User: How can an antibody grip a surface where oily side chains sit among charges and exposed backbone? Covering the oily parts releases water, but any polar group buried along with them needs a new partner. The target is a glutaredoxin domain-containing protein from Bacillales, and the binder is an antibody Fv.

Target sequence: MEIIVYSTKHCIYCKKQKQFLLGKGMAFEERDIHENEEFFQEFKELGGYGTPFTIIKENGNIVSKILGFNQKKLEDELTK

Starting Fv: VH: EVTLKESGPALVKPTQTLTLTCTFSGFSLATGFVPAGWIRQPPGKALEWLANINMFDVKIYNPSLKNRLTISKDTSKNQVVLTMTNMDPVDTATYYCARIDNNSFDVWGQGTMVTVSS VL: DIQMTQSPSSLSASVGDRVTITCLASEDIQGQLAWYQQKPGKAPKLLIYAADELESGVPSRFSGSGSGTDYTLTISSLQPEDFATYYCQQVFDFPWTFGGGTKVEIK

Co-folded model of the target and the binder:
Amino acid sequence: MEIIVYSTKHCIYCKKQKQFLLGKGMAFEERDIHENEEFFQEFKELGGYGTPFTIIKENGNIVSKILGFNQKKLEDELTK
Amino acid sequence: EVTLKESGPALVKPTQTLTLTCTFSGFSLATGFVPAGWIRQPPGKALEWLANINMFDVKIYNPSLKNRLTISKDTSKNQVVLTMTNMDPVDTATYYCARIDNNSFDVWGQGTMVTVSS
Amino acid sequence: DIQMTQSPSSLSASVGDRVTITCLASEDIQGQLAWYQQKPGKAPKLLIYAADELESGVPSRFSGSGSGTDYTLTISSLQPEDFATYYCQQVFDFPWTFGGGTKVEIK
Repeated sequence: MEIIVYSTKHCIYCKKQKQFLLGKGMAFEERDIHENEEFFQEFKELGGYGTPFTIIKENGNIVSKILGFNQKKLEDELTK
Repeated sequence: EVTLKESGPALVKPTQTLTLTCTFSGFSLATGFVPAGWIRQPPGKALEWLANINMFDVKIYNPSLKNRLTISKDTSKNQVVLTMTNMDPVDTATYYCARIDNNSFDVWGQGTMVTVSS
Repeated sequence: DIQMTQSPSSLSASVGDRVTITCLASEDIQGQLAWYQQKPGKAPKLLIYAADELESGVPSRFSGSGSGTDYTLTISSLQPEDFATYYCQQVFDFPWTFGGGTKVEIK
């Protein structure tokens, strides 16, 4: 399971999601869309609206896209 | 200092199309990755969310008004525009534009009163 | 759609009073709620975002709390400039929805 989070530095729900994932002991990659143009283009192509925007991959395939901080949806994906 | 100002007609006849413009000062819609939105308030009544737009022209509308609303931005003029078709006297309200930060309307315009009457 | 039920619809209070306003969501909104203050003839002003985060420049007598479906705005010691109407807003899911408002009046 690979977790990618598109985020910005001034984002309260990005901060809350990071704390939630760290509290679950889950590894994830943060991709700052304000500081990296390539991550910004990825975010747009994946259908991102705002941050956080979370992509979950298994075996290189996207299995979930989560718009915003949704703890219940994240918990569901983490227990699969 | 960021300020927003709504402009448009104060009086609209039933069935006409309303166009409101929100002009940003002290902030660039082109370089800031924050959404903006529109909210209305009928006289003496609660606030009602209308629409949001982000820097990528992704648009979200209140589904109760979806077929009547169009939101767009003109980054060259630093403006957000709302169009509402088929106006009715029940649409009489003060219309606000606002900047969105952390999913909250952190800066509001002063509002513009729109009366829909024959 | 997520309905926001605000109570009371109005209250009368004296300067120095502790004031509590509640907002009930029809579904779990996971702390994704804002509070606004509106004075007559003025635009709303953001007070609290993310249920409990104080907006810059807002006096510390304002605080927000709650989780799940139940949320509270508290004014610890009411001041003359706090007589206004207060609105909650859920920002968890679209359409974003406001409460009906609570008018705080001088007793």

Advisor: It has to match shape and polarity together, across both helices and loops. All structures and binding effects here are model predictions, not experimental findings. Numbering runs sequentially along each chain instead of following an antibody scheme, and each round tests a substitution against the incumbent, the best design so far.

User: Light Q30, in CDR-L1, hydrogen-bonds to target N70 and the backbone of target Q71. Does predicted binding rise after light Q30A?

Advisor: No, it falls steeply in the prediction. The variant cannot be placed reliably on the target, so its contacts are unknown. Alanine has no side-chain hydrogen-bonding group, which suggests that a polar link to this part of the target matters.

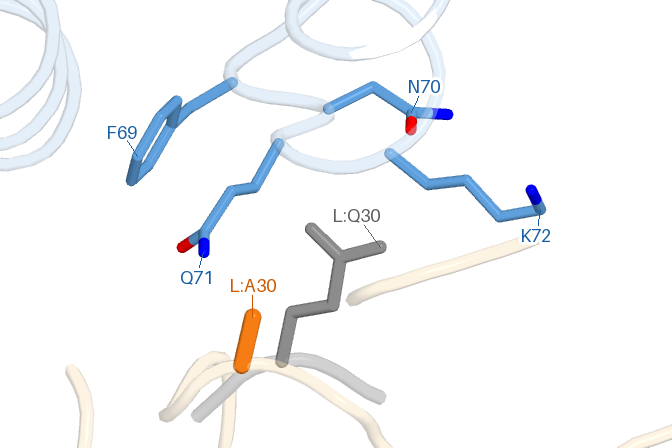
Light Q30A near target N70 and Q71, with the old side chain in gray, the new one in orange and target residues in blue. Each close-up shows one of several predicted models, with close polar atoms joined by dashes; only those that persist from model to model count as bonds in the text.

User: Heavy N102, in CDR-H3, rests against target I12 and hydrogen-bonds to its backbone. Does heavy N102S improve modelled recognition of the target?

Advisor: No, modelled recognition is essentially unaffected. Serine still touches I12 but gives up the hydrogen bond. Elsewhere, heavy F56 trades target K44 for I33, and some packing against target F40 and Y49 disappears. In this setting, a small residue that stays against I12 seems sufficient.

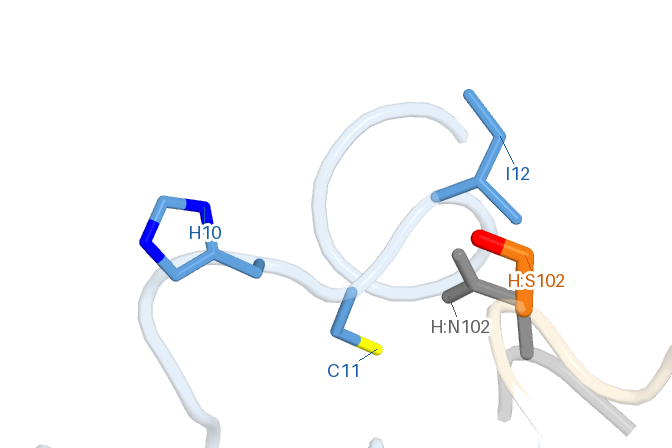
Heavy N102S beside target H10, C11 and I12.

User: Starting from that same asparagine on target I12, does heavy N102Y reduce predicted affinity?

Advisor: Yes, predicted affinity drops. Tyrosine spreads across target H10, C11 and I12 without the backbone hydrogen bond, while light Y49 and light E53 both lose I12. The bulky ring probably disturbs the neighbouring fit, so touching more residues need not help.

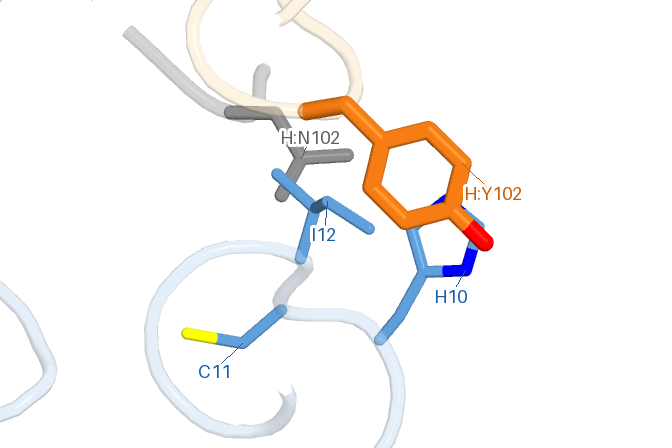
Heavy N102Y with target H10, C11 and I12.

User: Heavy V58, in CDR-H2, lies against target Y49. Is heavy V58I worth pursuing for predicted binding?

Advisor: Not on this incumbent, where predicted binding is about unchanged. Isoleucine meets the same tyrosine, and heavy F33 loses touch with target F40. The extra carbon apparently finds no new partner here.

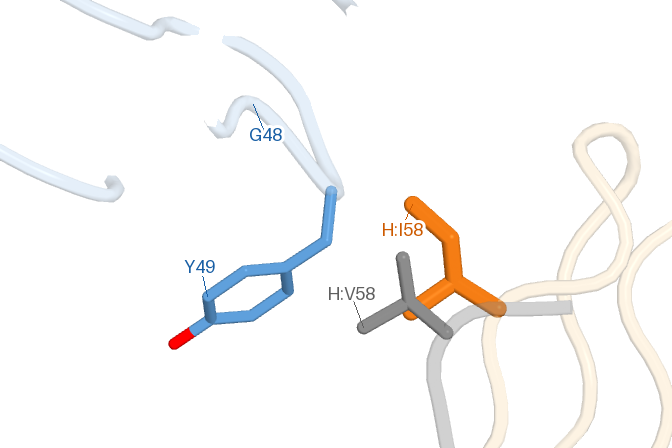
Heavy V58I next to target G48 and Y49.

User: Heavy F56, also in CDR-H2, sits on the helical target residues F40, F43 and K44. Is heavy F56W an upgrade or a downgrade?

Advisor: Neither; the prediction is a sideways move. Tryptophan keeps F40 and F43 and reaches target I33 in place of K44. This hydrophobic patch seems to accept either aromatic side chain.

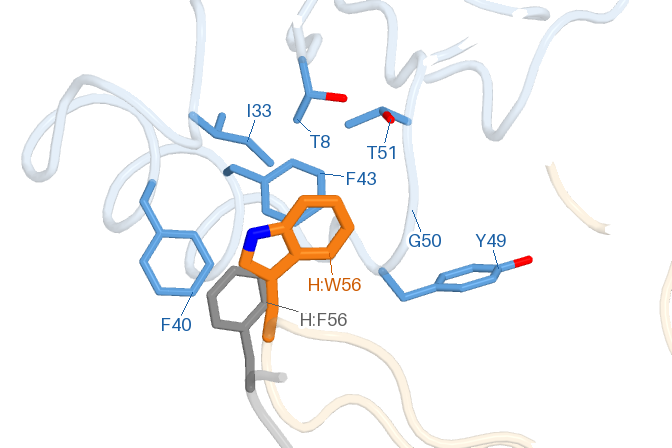
Heavy F56W among target I33, F40, F43 and Y49, with the old binder laid onto the new pose.

User: Back at heavy V58 and its contact with target Y49, does heavy V58N outperform the incumbent?

Advisor: No, they are predicted to perform alike. Asparagine exchanges packing against Y49 for a hydrogen bond to the backbone of target G48, plausibly an even trade. The starting design is still the incumbent.

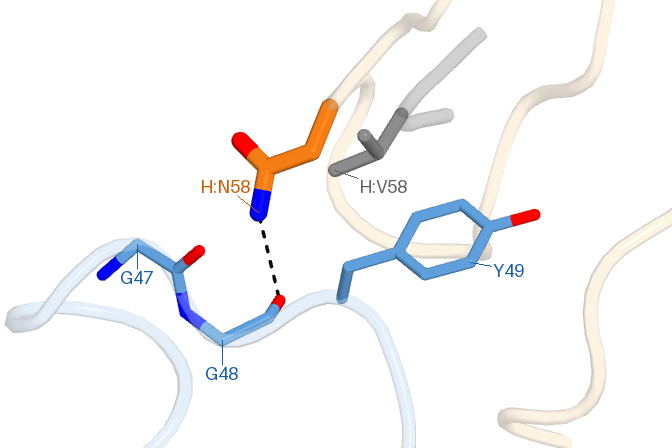
Heavy V58N alongside target G47, G48 and Y49.

User: Heavy F33, in CDR-H1, touches target H34 and F40. Does predicted binding rise after heavy F33R?

Advisor: Yes, predicted binding rises, and heavy F33R is carried forward in the new incumbent. Arginine leaves H34, stays against F40 and forms a salt bridge with target E37. Heavy M55 also comes into contact with F40. Arginine likely suits this boundary because its hydrocarbon stem can cover a ring while its positive tip reaches an acid.

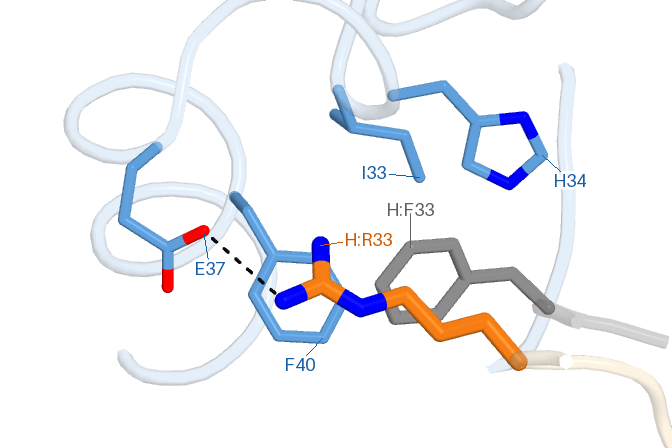
Heavy F33R near target H34, E37 and F40.

User: In this incumbent, light F94 in CDR-L3 leans on target Y49. Does light F94Y confer better modelled recognition?

Advisor: No, modelled recognition worsens. The new tyrosine only grazes target Y49. Heavy F56 gains contacts, but heavy N52 loses its hydrogen bond to that same Y49, and heavy M55 leaves target F40. The added hydroxyl may be hard to accommodate where the two chains converge on one target ring.

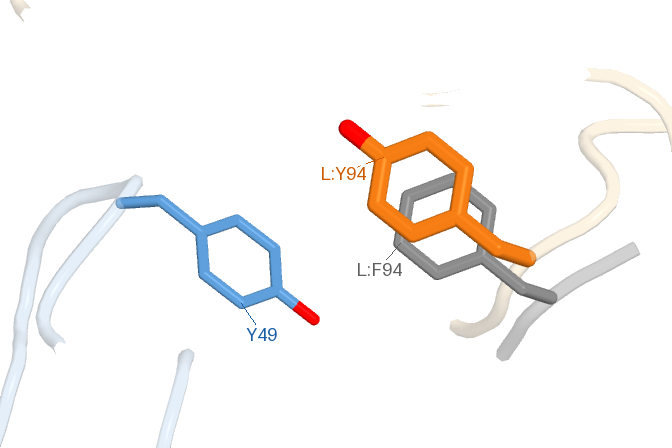
Light F94Y beside target Y49.

User: Light F92, also in CDR-L3, covers target N70. Does light F92T reduce predicted affinity?

Advisor: Yes, the predicted reduction is large. Threonine makes no lasting contact with the target, and light Q30 loses its hydrogen bond to N70 while settling against target Q71. The short side chain probably cannot span the gap that the ring fills.

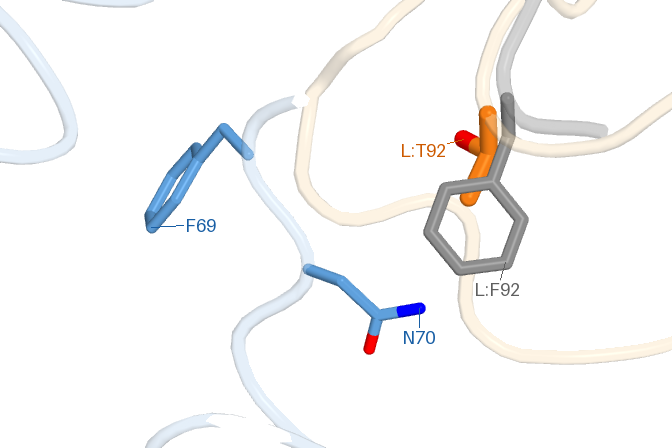
Light F92T with target F69 and N70.

User: Light F92Y changes that same ring over target N70. Is this variant worth pursuing?

Advisor: No, it is predicted to bind worse. Tyrosine keeps the packing and hydrogen-bonds to N70, but light Q30 loses its own bond there. The heavy chain gains contacts at target G48 and Y49, while its M55 leaves target F40. Keeping a ring may explain why the loss is milder than with threonine, though these mixed changes do not clearly explain the loss itself.

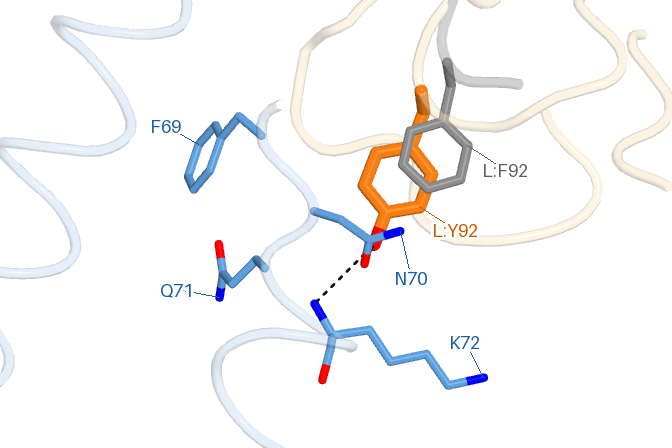
Light F92Y near target F69, N70, Q71 and K72.

User: Light Q30 still hydrogen-bonds to target N70 and the Q71 backbone. Is light Q30D an upgrade or a downgrade?

Advisor: A predicted downgrade. Aspartate keeps the backbone bond and touches Q71 but misses N70, and the bond from heavy N52 to target Y49 also goes. Taken with the alanine result, this suggests that a shorter, charged side chain does only part of the job of the neutral amide.

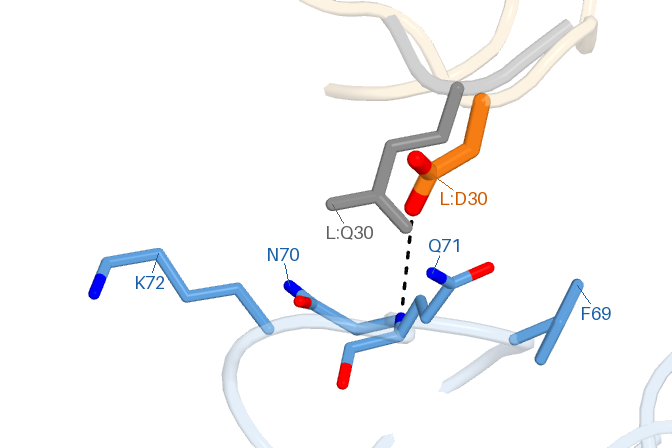
Light Q30D beside target N70 and Q71.

User: Light A50, in CDR-L2, sits against target I12 and Y13. Does light A50Y outperform the incumbent?

Advisor: No, it is predicted to underperform by a wide margin. Tyrosine touches target Y13, K16 and F69 but no longer I12. Light E53 gains a salt bridge with K16, while heavy N52 loses its bond to target Y49. The ring may be too large to let the light chain sit closely against this helix.

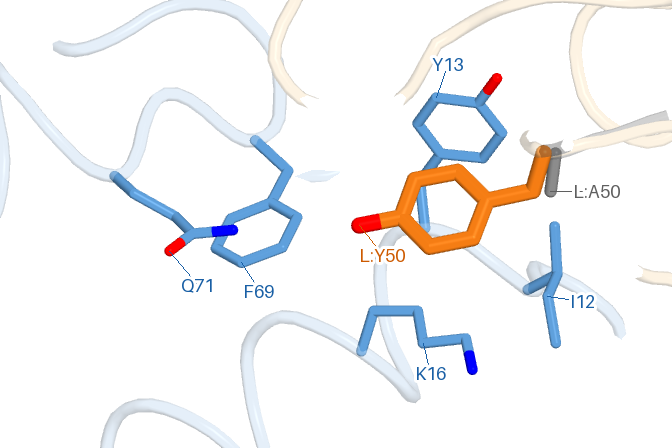
Light A50Y among target I12, Y13, K16 and F69.

User: From the same alanine against target I12 and Y13, does predicted binding rise after light A50L?

Advisor: No, predicted binding falls sharply. Leucine retains both contacts and adds target K16, so the contacts alone do not explain the result. With both an aromatic and an aliphatic replacement faring badly, limited room is the likeliest reading.

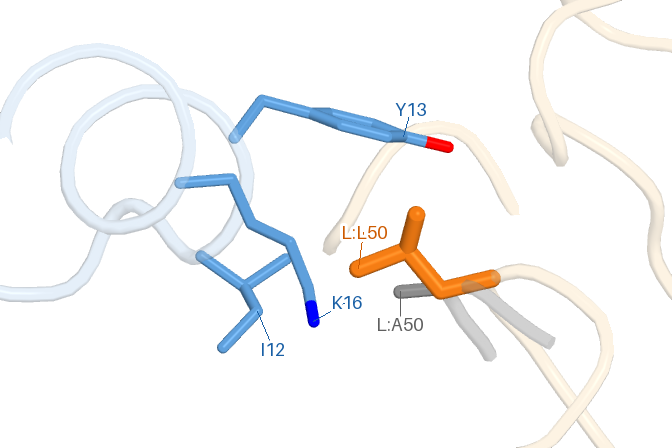
Light A50L with target I12, Y13 and K16.

User: Heavy V58 still lies against target Y49. With heavy F33R now present, does heavy V58I improve modelled recognition?

Advisor: Yes, modelled recognition improves, and heavy V58I joins heavy F33R in the incumbent. Isoleucine now touches target G47 as well as Y49, and heavy N54 gains a hydrogen bond to the target G48 backbone. Light Q30 loses its bond to target N70, so that bond appears dispensable. This substitution is neutral on the starting design; perhaps the arginine seats the heavy chain so that the extra carbon reaches the loop.

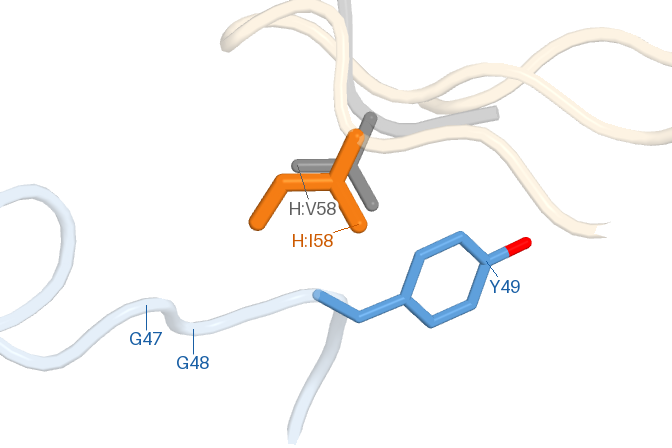
Heavy V58I alongside target G47, G48 and Y49.

User: Heavy N102 now hydrogen-bonds to the backbones of both target H10 and I12, and still rests on I12. Does heavy N102S reduce predicted affinity here?

Advisor: Yes, it greatly reduces predicted affinity. Serine keeps both interactions with I12 but misses H10. Heavy N52, N54 and M55 lose links to target Y49, G48 and F40 respectively, although light Q30 regains target N70. Asparagine seems to do more in this incumbent than in the starting design, which could explain why the same substitution is now costly.

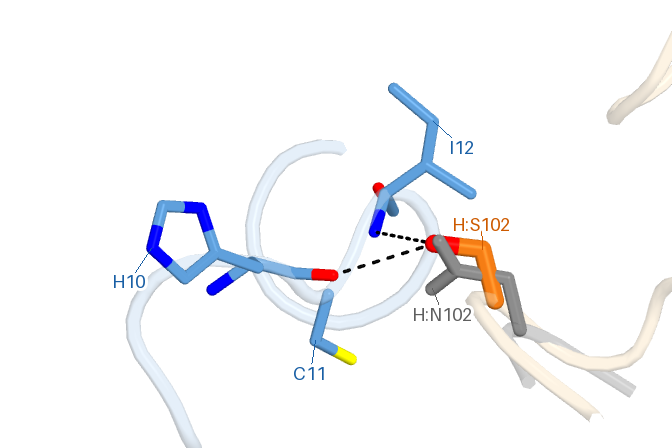
Heavy N102S near target H10, C11 and I12.

User: Light F94 remains against target Y49. Is light F94L worth pursuing?

Advisor: No, it is expected to bind far worse. Leucine finds no stable contact, heavy I58 slips off target G47, and heavy N102 loses its bond to target H10. Together with the tyrosine result, this points to a need for the reach and flat, nonpolar shape of phenylalanine.

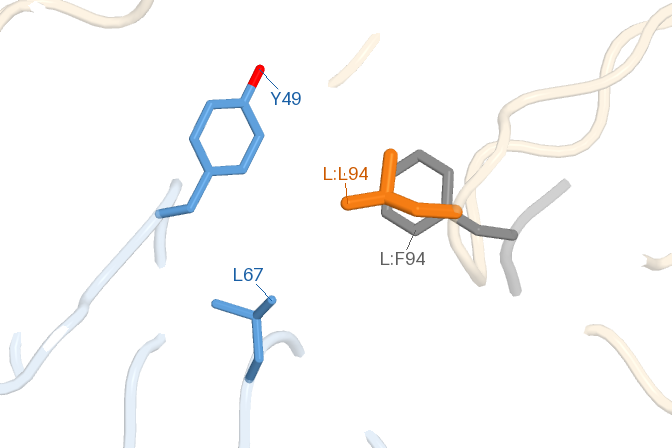
Light F94L with target Y49 and L67.

User: Heavy M55, in CDR-H2, touches target F40. Is heavy M55G an upgrade or a downgrade?

Advisor: A large predicted downgrade. Glycine has no side chain to offer F40, and nearby heavy N54, F56 and I58 lose their links to target G48, K44 and G47 respectively. Beyond removing a hydrophobic contact, glycine may make the whole loop more flexible.

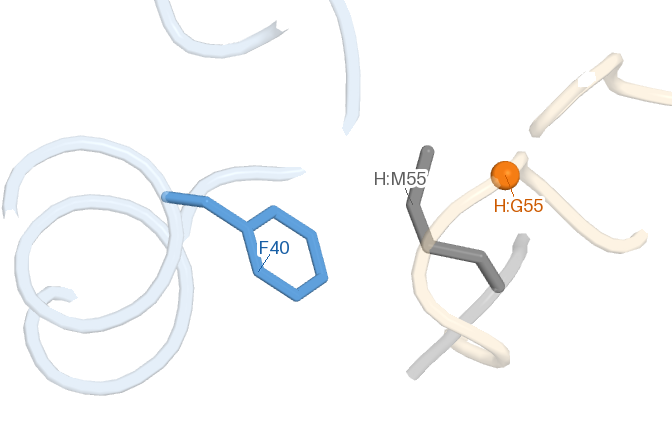
Heavy M55G beside target F40.

User: Heavy R33 pairs with target E37 and lies against F40. Does heavy R33D outperform the incumbent?

Advisor: No, it underperforms badly in the prediction. Aspartate holds no consistent contact with the target, and heavy N52 and N54 lose interactions around target G48 and Y49. Reversing the charge removes the salt bridge and probably repels E37, while the short side chain seems unable to cover F40.

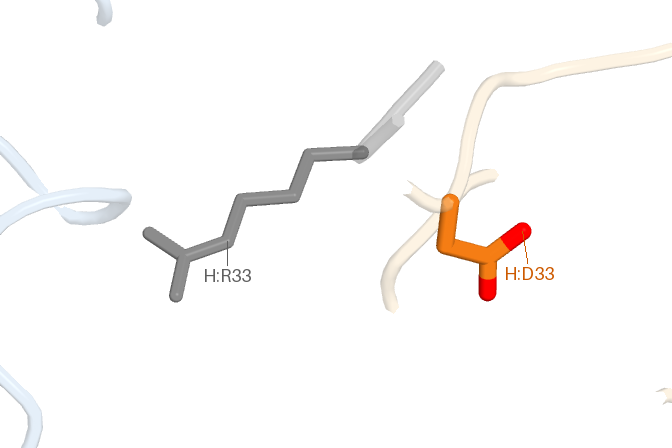
Heavy R33D, with the old binder laid onto the new pose.

User: Which design comes out best overall?

Advisor: The one carrying heavy F33R and heavy V58I, with the light chain unchanged. It is predicted to bind far better than the start, and its interface is modelled with confidence.

Final Fv: VH: EVTLKESGPALVKPTQTLTLTCTFSGFSLATGRVPAGWIRQPPGKALEWLANINMFDIKIYNPSLKNRLTISKDTSKNQVVLTMTNMDPVDTATYYCARIDNNSFDVWGQGTMVTVSS VL: DIQMTQSPSSLSASVGDRVTITCLASEDIQGQLAWYQQKPGKAPKLLIYAADELESGVPSRFSGSGSGTDYTLTISSLQPEDFATYYCQQVFDFPWTFGGGTKVEIK

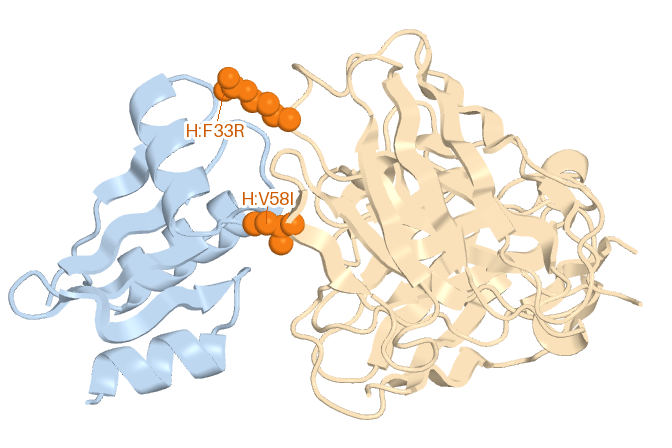
The whole final complex, with the target in pale blue, the binder in pale orange and the side chains of heavy R33 and I58 as orange spheres.

User: What does this target want from a binder?

Advisor: Along the target helix bearing E37, F40 and F43, the predictions favor hydrophobic cover with a positive charge at its edge: arginine at heavy 33, methionine at heavy 55 and an aromatic ring at heavy 56. Around target Y49, they favor phenylalanine at light 94 and, with the arginine present, isoleucine at heavy 58, accompanied by hydrogen bonds from heavy N52 and N54.

Near target I12 and Y13, they favor a small alanine at light 50 and a backbone-binding asparagine at heavy 102. At target N70 and Q71, they favor phenylalanine at light 92 and the long, neutral amide of glutamine at light 30.

They argue against bulk at light 50 or heavy 102, aspartate at heavy 33 or light 30, and stripping the side chain from heavy 55 or light 30. Neither CDR-L3 phenylalanine takes well to shrinking or to an added hydroxyl. They also favor retesting neutral substitutions whenever the incumbent changes, since the same substitution can become a gain, as at heavy 58, or a large loss, as at heavy 102.